# Tuning a minibinder against guanylate kinase

The starting design is a 77-residue helical minibinder that lies against its target, guanylate kinase.

Starting design: QPPPPLRFANADSDDAREALFERAFNFQVAPEDILDYLEENGQAEAFLRFFERYAETADEDSPFFQFLRRIYERLRQ

Target: MAATPRGTSPVPPDARPRLTVLSGPSGVGKSTVVAHMRKEHPEVWLSVSATTRRPRPGEQHGVHYFFVSDEEMDKLIANGELLEWAEFAGNRYGTPRTAVLERLEAGEPVLLEIDLQGARQVRESMPEARLVFLAPPSWDELVRRLTGRGTEPPEVIERRLAAAKVELAAEPEFDQTLVNTSVEDVARELLALTNVV

The two are predicted to dock like this:
Amino acid sequence: MAATPRGTSPVPPDARPRLTVLSGPSGVGKSTVVAHMRKEHPEVWLSVSATTRRPRPGEQHGVHYFFVSDEEMDKLIANGELLEWAEFAGNRYGTPRTAVLERLEAGEPVLLEIDLQGARQVRESMPEARLVFLAPPSWDELVRRLTGRGTEPPEVIERRLAAAKVELAAEPEFDQTLVNTSVEDVARELLALTNVV
Amino acid sequence: QPPPPLRFANADSDDAREALFERAFNFQVAPEDILDYLEENGQAEAFLRFFERYAETADEDSPFFQFLRRIYERLRQ
């Protein structure tokens, strides 16, 4: 029988939460669910991104962003140090692997809210992450949201519905589905998942 | 190797635009950066029309809606 080590130890790997990734179709209510969960449970950490953008007055490295050069960002990408990344407005943004792992190693819950393309990046870069798909209550409910007041031409509406079907078809790529029938209930379920080993 | 990033300049449908702005929202991109980009690239009117269509069906209380509305209102001024 091994003796218990003296002093503190990091949380063992089998007791660490997995990264939870929430994704799903546009318009399904991801940001509303996350905002509700975090209002009640601010301890769930959202990652601090790395960016090539220059800091604005008052922004601090490691607080608002990890501000990096283009060369540093190139190295992060090449070395697989970003779980997912995108370019926007001439600058690159990405989720640092090490920042996420440090929080998880400390036993802290981490949530990443992203679109379907970002979730696919995480599937490749961190296959152990728990990918959660937020689904609408029904196809009919999603159709009602997408057709709105009916002011658009029929071919525009048809294209939106076709895109929505493609997005819903992504569900099997995910480890779990939560159905957004009640923001409060879904937020509670999502919180529970962020703490599961 | 990660997949190629989404680029705003390459977004050619409302679904692609929404996805791009969701990524910007999730990365906490400042509305000022988006405004500067839209104006520098002649995309302001395209954004206004995108948001007007988006707003027909969107939940006005959602944080993502409010993010886009701030950009819309500043472009209209």

Every structure and outcome here is computed, and none rests on a binding measurement.

The binder's first helix runs past the target's Ser26, Lys30 and Asp115, while its proline-rich tail lies along the target's Trp85 and Glu87. Several nonpolar binder side chains gather around the target's Phe88, and the second helix faces the target's Arg53 and Arg56.

Each trial makes three swaps in the best design so far and is compared with it. Residues below belong to the binder unless identified as the target's.

## Trial 1: Asp15Met + Ala24Leu + Asp36Glu

Asp15 grazes the target's Arg159, Arg160 and Ala163, Ala24 rests on the target's Phe88, and Asp36 has no steady partner. After these swaps, does the binder hold the target more or less avidly?

Prediction: Much more avidly, it seems. This becomes the best design so far.

Met15 lies against the target's Ala163 and Glu167, Leu24 keeps the contact with the target's Phe88, and Glu36 stays free. Leu6 also gains a backbone hydrogen bond with the target's Glu87. The larger nonpolar side chains probably bury more surface, though no single swap can take the credit.

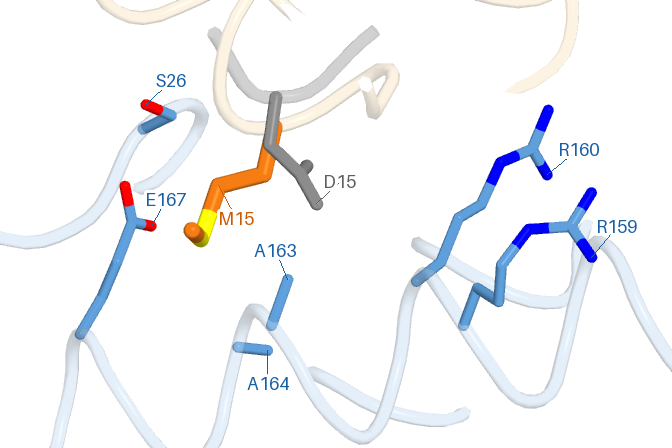
Asp15Met near the target's Arg160, Ala163 and Glu167, with the old side chain gray, the new one orange and target residues blue. Only one of the repeated predictions is pictured each time, with dashes for its possible hydrogen bonds; the text counts only contacts that most of the models share.

## Trial 2: Met15Lys + Leu24Val + Ala30Leu

Met15 touches the target's Ala163 and Glu167, Leu24 meets the target's Phe88, and Ala30, in a loop, brushes the target's Arg56. Would these swaps be a gain or a loss for binding?

Prediction: A large loss. They are dropped.

No reliable pose emerges, so there are no new contacts to read. Shrinking residue 24 and charging residue 15 may weaken nonpolar packing, or Leu30 may crowd the loop.

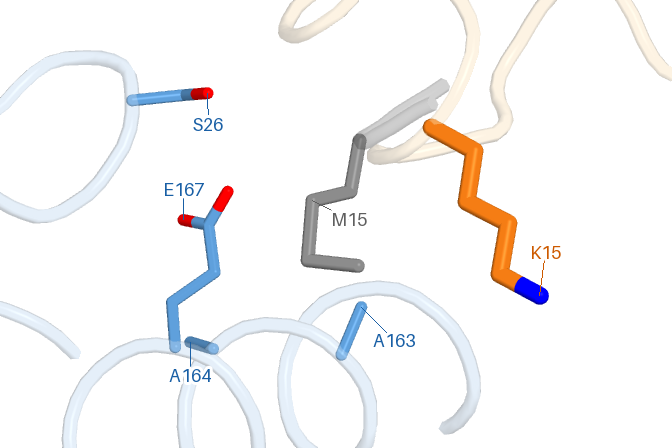
Met15Lys laid onto the earlier pose, near the target's Ala163 and Glu167.

## Trial 3: Pro5Ala + Met15Asp + Phe27Leu

Pro5 lies on the target's Glu87, and Met15 on the target's Ala163. Phe27, ending the first helix, touches the target's Glu84, Tyr93 and Gly94, and its backbone bonds to the target's Tyr65. Gain, loss or no change?

Prediction: Essentially no change. The best design so far stays.

Ala5 keeps its partner, and Asp15 meets the target's Arg160. Leu27 still touches the target's Tyr93, but its backbone now bonds to the target's Ser49, while Gln28 gains bonds to the target's backbone at Ser47 and Ser49. Either each swap is tolerated or their effects cancel.

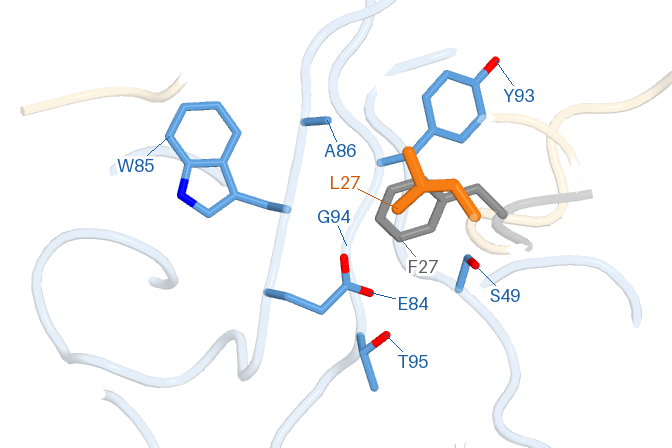
Phe27Leu among the target's Ser49, Glu84 and Tyr93.

## Trial 4: Met15Asp + Phe27Leu + Arg69Gln

Met15 and Phe27 again start against the target's Ala163 and Tyr93, respectively. Arg69, in the fourth helix, has no lasting target contact. Could you say whether this change favours binding?

Prediction: Neutral, neither favourable nor harmful. The swaps are not kept.

Asp15 touches the target's Arg160 and Ala163, Leu27 again bonds to the target's Ser49, and Gln69 stays free. Two neutral results without Met15 suggest that methionine is not essential there, although Leu27 could be compensating.

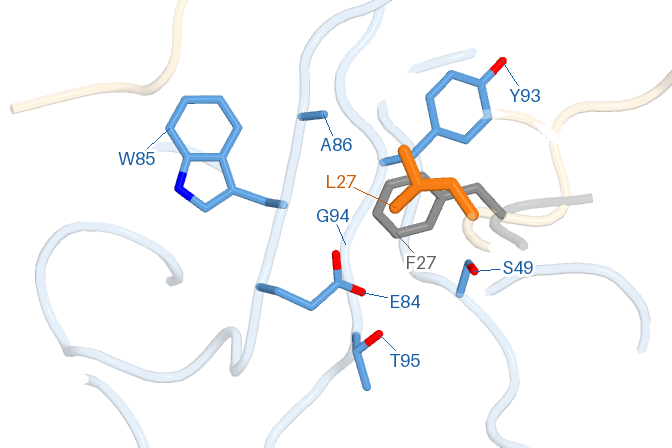
Phe27Leu beside the target's Ser49, Tyr93 and Gly94.

## Trial 5: Met15Tyr + Phe27Ser + Arg53Glu

Met15 touches the target's Ala163 and Glu167, and Phe27 the target's Tyr93. The binder's own Arg53, in the third helix, touches the target's Glu152 and sits near the target's like-charged Arg160. Are these swaps harmful or helpful to the complex?

Prediction: Harmful. They are set aside.

Tyr15 spreads over more of the target and hydrogen-bonds to its Glu167. Ser27 bonds to the target's Ser49 as leucine does, but offers little nonpolar surface, and Glu53 puts a negative charge beside the target's Glu152. Either could outweigh the added contacts.

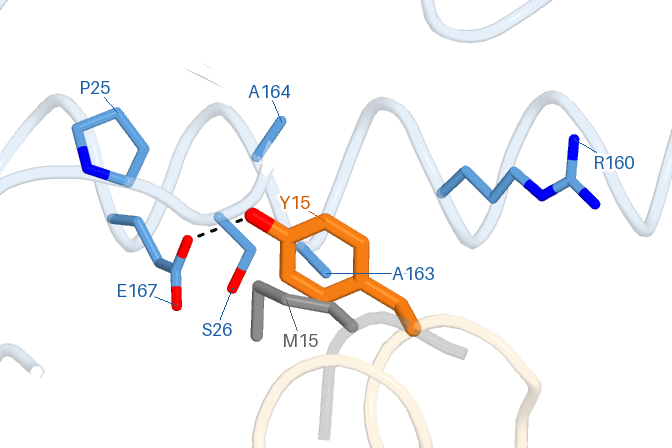
Met15Tyr near the target's Ser26, Ala163, Ala164 and Glu167.

## Trial 6: Leu6Gln + Phe27Arg + Glu56Pro

Leu6 rests on the target's Ala86 and Phe88, Phe27 touches the target's Glu84 and Tyr93, and Glu56 has no steady partner. Does the binder now hold on more or less avidly?

Prediction: Far less avidly, it seems. Nothing is carried forward.

The pose shifts. Arg27 forms salt bridges with the target's Glu84 and Asp115 but leaves its Tyr93, and Gln6 keeps its backbone bond while losing leucine's packing. Proline may also distort the third helix. New salt bridges evidently do not guarantee a better design.

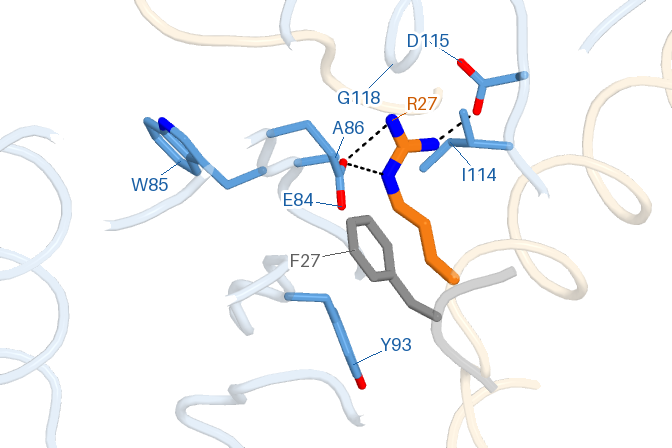
Phe27Arg among the target's Glu84, Tyr93 and Asp115.

## Trial 7: Leu6Thr + Glu18Gln + Asp33Leu

Leu6 touches the target's Ala86 and Phe88, and Glu18 bonds to the backbone of the target's Gly27. Asp33 forms salt bridges with the target's Arg53 and Arg56. Would this be a gain or a loss?

Prediction: A large loss. The swaps are discarded.

The binder finds no dependable placement. Leucine cannot balance two arginines as aspartate can, which makes Asp33Leu a plausible cause, though the other swaps also alter interface residues.

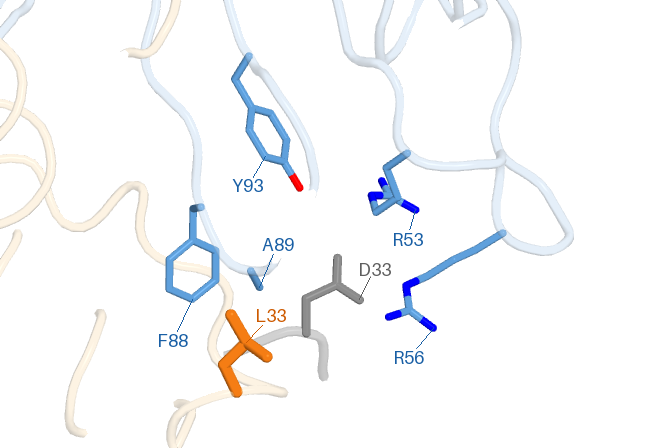
Asp33Leu laid onto the earlier pose, near the target's Arg53 and Arg56.

## Trial 8: Arg23Asn + Ala30Glu + Thr57Met

Arg23 forms salt bridges with the target's Glu84 and Asp115 and bonds to the backbone of its Trp85. Ala30 skims the target's Arg56, and Thr57 touches the target's Arg145. Gain, loss or no change?

Prediction: Loss, by a wide margin. The best design so far stands.

Asn23 manages only a hydrogen bond to the target's Asp115, Glu30 lands near the target's Glu59, and Met57 meets the target's Leu146. Lost charge pairing and added repulsion are the likely costs.

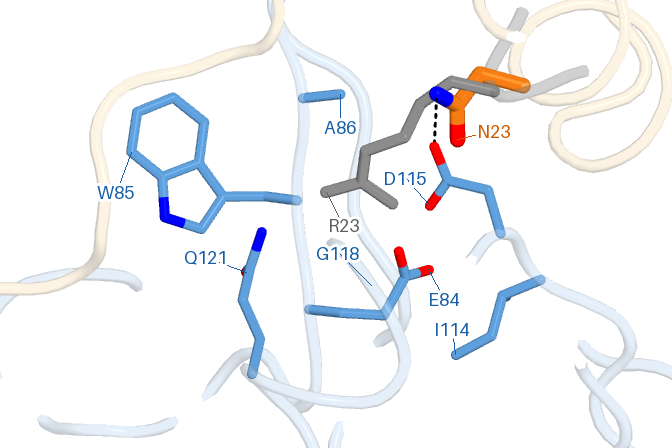
Arg23Asn near the target's Glu84, Trp85 and Asp115.

## Trial 9: Leu6Phe + Leu24Lys + Tyr37Asp

All three old residues touch the target's Phe88. Leu6 also bonds to the backbone of the target's Glu87, and Tyr37 reaches the target's Ala89. Is this a favourable change?

Prediction: No, strongly unfavourable. It is not kept.

Phe6 has no steady contact, and the tail's prolines let go of the target's Trp85 and Glu87. Lys24 still meets the target's Phe88, while Asp37 retains only the target's Ala89. Charged groups are probably poor substitutes around this aromatic ring.

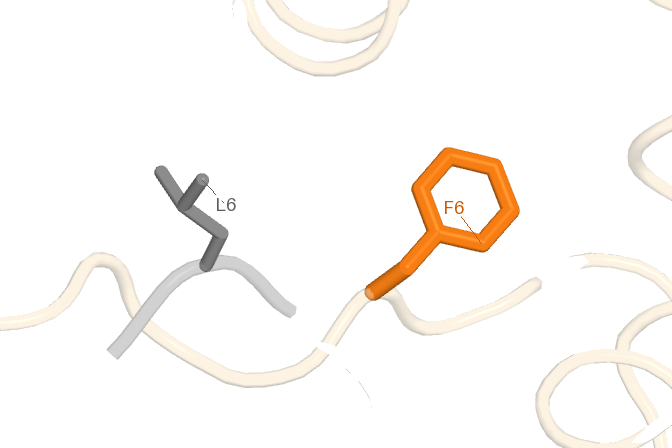
Leu6Phe with the old binder laid onto the new pose and no target residue close enough to draw.

## Trial 10: Asp14Glu + Ala19Asp + Asp33Met

Asp14 pairs with the target's Arg160, Ala19 grazes the target's Ser26 and Asp115, and Asp33 pairs with the target's Arg53 and Arg56. Harmful or helpful to the complex?

Prediction: Very harmful. The swaps are dropped.

No trustworthy pose appears. Methionine removes the charge at position 33, and Asp19 would bring a negative charge near the target's Asp115, so both are suspects.

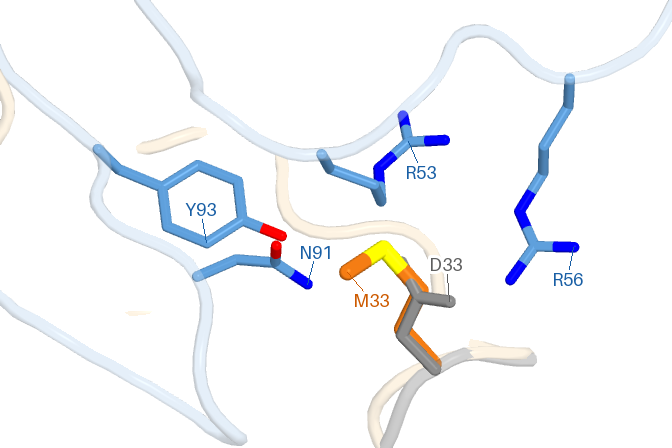
Asp33Met laid onto the earlier pose, beside the target's Arg53, Arg56 and Tyr93.

## Trial 11: Asp33Tyr + Ser62Tyr + Pro63Tyr

Asp33 engages the target's two arginines. Ser62 brushes the target's Ser31 and Thr32, and Pro63, opening the fourth helix, rests on the target's Ser31 and Ala35. With three tyrosines, is binding more or less avid?

Prediction: Much less avid, it seems. None is retained.

The binder has no convincing pose. Besides the missing charge at position 33, two bulky rings may not fit against the target's helix.

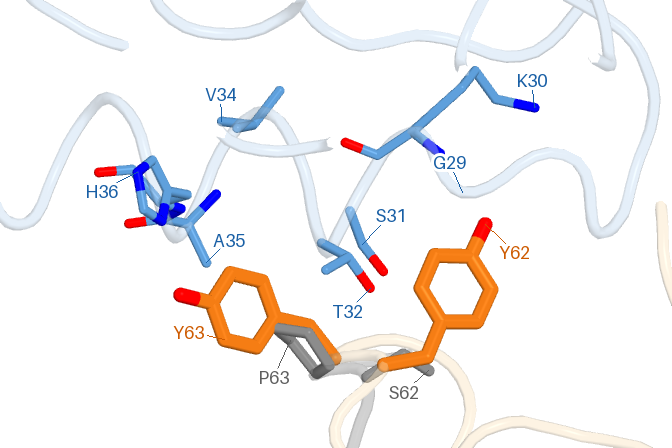
Ser62Tyr + Pro63Tyr laid onto the earlier pose, near the target's Ser31, Thr32 and Ala35.

## Trial 12: Glu18Leu + Phe27Trp + Tyr37Trp

Glu18 touches the target's Ser26 and bonds to its Gly27. Phe27 meets the target's Glu84 and Tyr93, and Tyr37 the target's Phe88 and Ala89. Would these swaps be a gain or a loss?

Prediction: A loss. The best design so far is unchanged.

Leu18 gives up the hydrogen bond, while Trp37 keeps tyrosine's partners. Trp27 gains a bond to the target's Glu84, but Arg23 loses its bond to the target's Trp85, perhaps because the larger ring crowds that area.

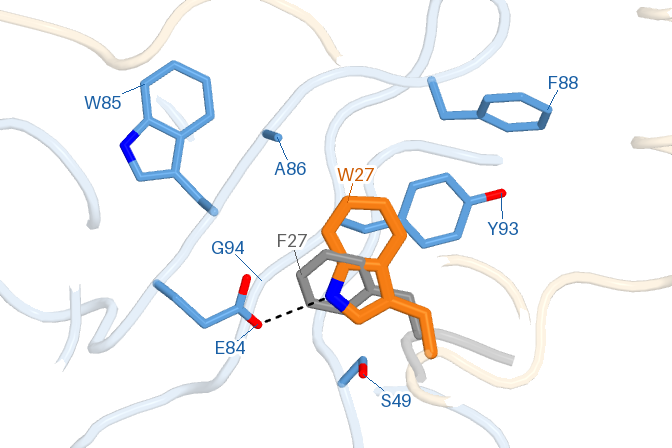
Phe27Trp among the target's Glu84, Ala86 and Tyr93.

## Trial 13: Pro5Glu + Glu22Asn + Arg53Asn

Pro5 lies on the target's Glu87, Glu22 forms a salt bridge with the target's Lys30, and the binder's Arg53 touches the target's Glu152. Gain, loss or no change?

Prediction: Loss. The swaps are set aside.

Glu5 sits near the target's like-charged Glu87, Asn22 only skims the target's Glu113, and Asn53 has no steady partner. Giving up an attraction while adding a repulsion probably accounts for the result.

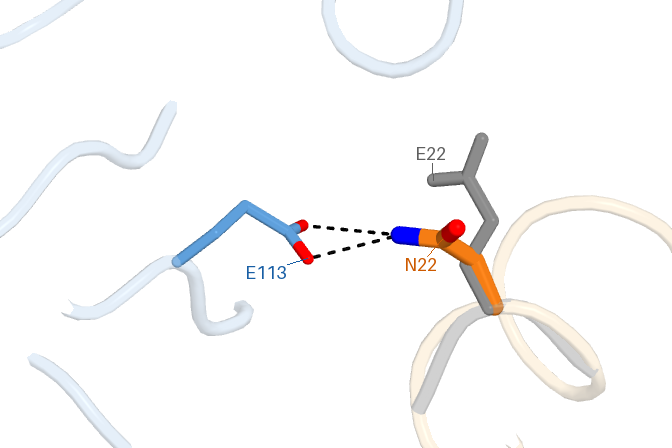
Glu22Asn near the target's Glu113, with the old binder laid onto the new pose.

## Trial 14: Pro3Ser + Asp33Tyr + Arg53Tyr

Pro3 rests on the target's Trp85, Asp33 pairs with the target's arginines, and the binder's Arg53 meets the target's Glu152. Would you call this change favourable?

Prediction: No, highly unfavourable. It is discarded.

Once more no reliable pose forms. Every replacement of Asp33 has ended this way despite different companion swaps, which suggests that its charge helps position the binder.

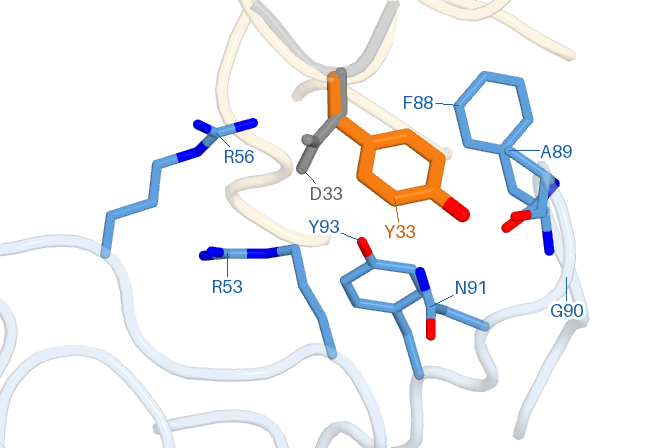
Asp33Tyr laid onto the earlier pose, near the target's Arg53, Arg56 and Phe88.

## Trial 15: Ser13Thr + Phe25Tyr + Phe27Leu

Ser13 has no steady partner, Phe25 touches the target's Ser31, and Phe27 meets the target's Glu84, Tyr93 and Gly94. Are these swaps harmful or helpful?

Prediction: Helpful. This becomes the best design so far.

Thr13 stays free, and Tyr25 keeps the same partner. Leu27 touches the target's Tyr93, and both it and Gln28 hydrogen-bond to the target's Ser49. A compact nonpolar residue may let this stretch settle closer. However, Leu27 also appears in two neutral trials, both lacking Met15, so the contacts do not settle which swap helps.

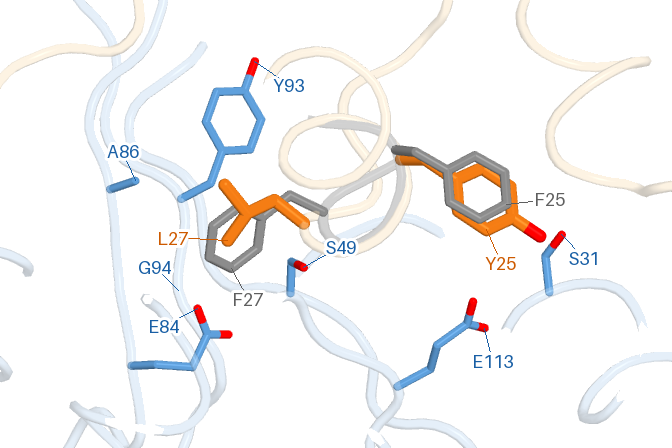
Phe27Leu and Phe25Tyr near the target's Ser31, Ser49 and Tyr93.

## Trial 16: Met15Phe + Ala19Val + Arg23Ala

Met15 now touches the target's Leu146, Arg160 and Ala163. Ala19 grazes the target's Ser26, and Arg23 pairs with the target's Glu84 and Asp115. Does the swapped binder hold on more or less avidly?

Prediction: Less avidly, it seems. The swaps are not kept.

Phe15 reaches more of the target, and Val19 makes only glancing contact. Ala23 still touches the target's Asp115 but forms no salt bridges, probably a greater cost than the extra packing repays.

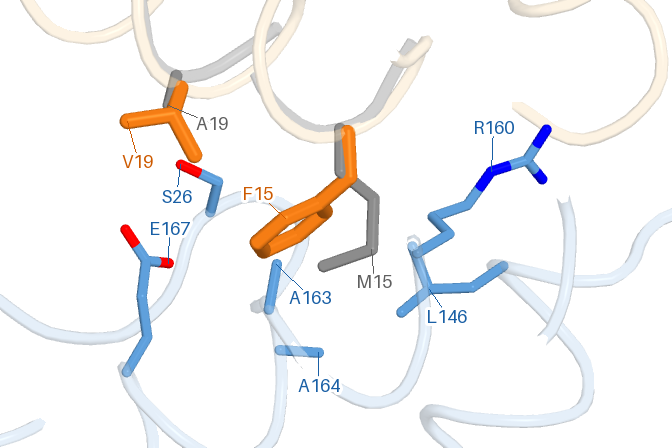
Met15Phe + Ala19Val near the target's Ser26, Leu146, Arg160 and Ala163.

## Trial 17: Pro5Tyr + Gln28His + Val29Arg

Pro5 lies on the target's Glu87. In the loop after the first helix, Gln28 bonds to the target's Ser47, Ser49 and Tyr65, and Val29 touches the target's Phe88 and Tyr93. A gain or a loss?

Prediction: A large loss. The best design so far remains.

Tyr5 only brushes its partner, His28 keeps just the backbone bond to the target's Tyr65, and Arg29 leaves the target's Phe88. Leu27 also loses its contacts, suggesting that this stretch works as a unit.

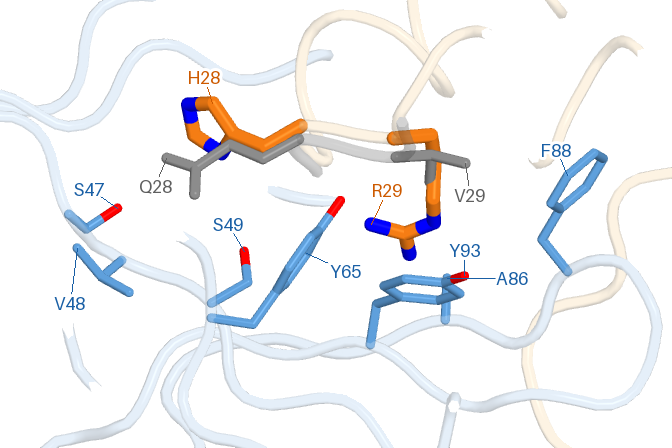
Gln28His + Val29Arg near the target's Ser47, Ser49, Phe88 and Tyr93.

## The overall best design

The design from trial 15 is the overall best and is predicted to bind far better than the start. It carries Ser13Thr + Asp15Met + Ala24Leu + Phe25Tyr + Phe27Leu + Asp36Glu, and its confidently modelled interface includes a salt bridge from Glu36 to the target's Arg56.

Final design: QPPPPLRFANADTDMAREALFERLYNLQVAPEDILEYLEENGQAEAFLRFFERYAETADEDSPFFQFLRRIYERLRQ

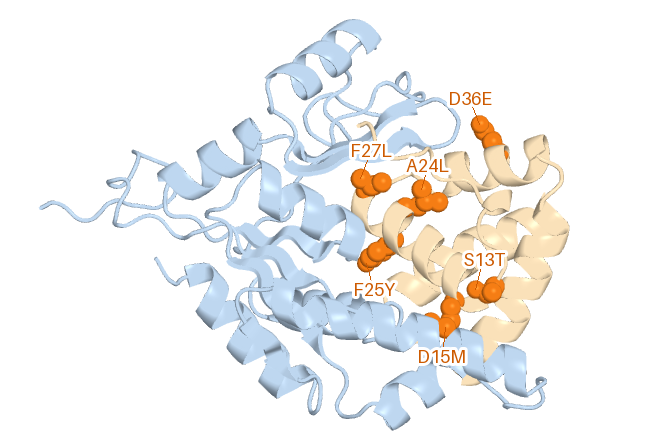
The whole final complex, with the target pale blue, the binder pale orange and side chains that differ from the start as orange spheres.

## What this target wants

Because swaps always come together, these preferences are inferences. The predictions favour nonpolar cover for the target's Phe88 and Tyr93 from Leu24, Val29, Ile34 and Tyr37, with leucine or phenylalanine at position 27. They also favour Leu6 and the tail's prolines along the target's strand from Trp85 to Glu87. Methionine suits position 15, though it appears less critical.

Around that core, the predictions favour matched charges: Asp33 facing the target's Arg53 and Arg56, Arg23 facing its Glu84 and Asp115, and Glu22 facing its Lys30. Gln28 supplies hydrogen bonds to the target's Ser47 and Ser49.

They disfavour removing those charges, placing charged side chains around the target's Phe88, and setting acids beside the target's acids. Extra bulk warrants caution too, since designs with larger rings at positions 15 or 27 fare worse even as they gain contacts.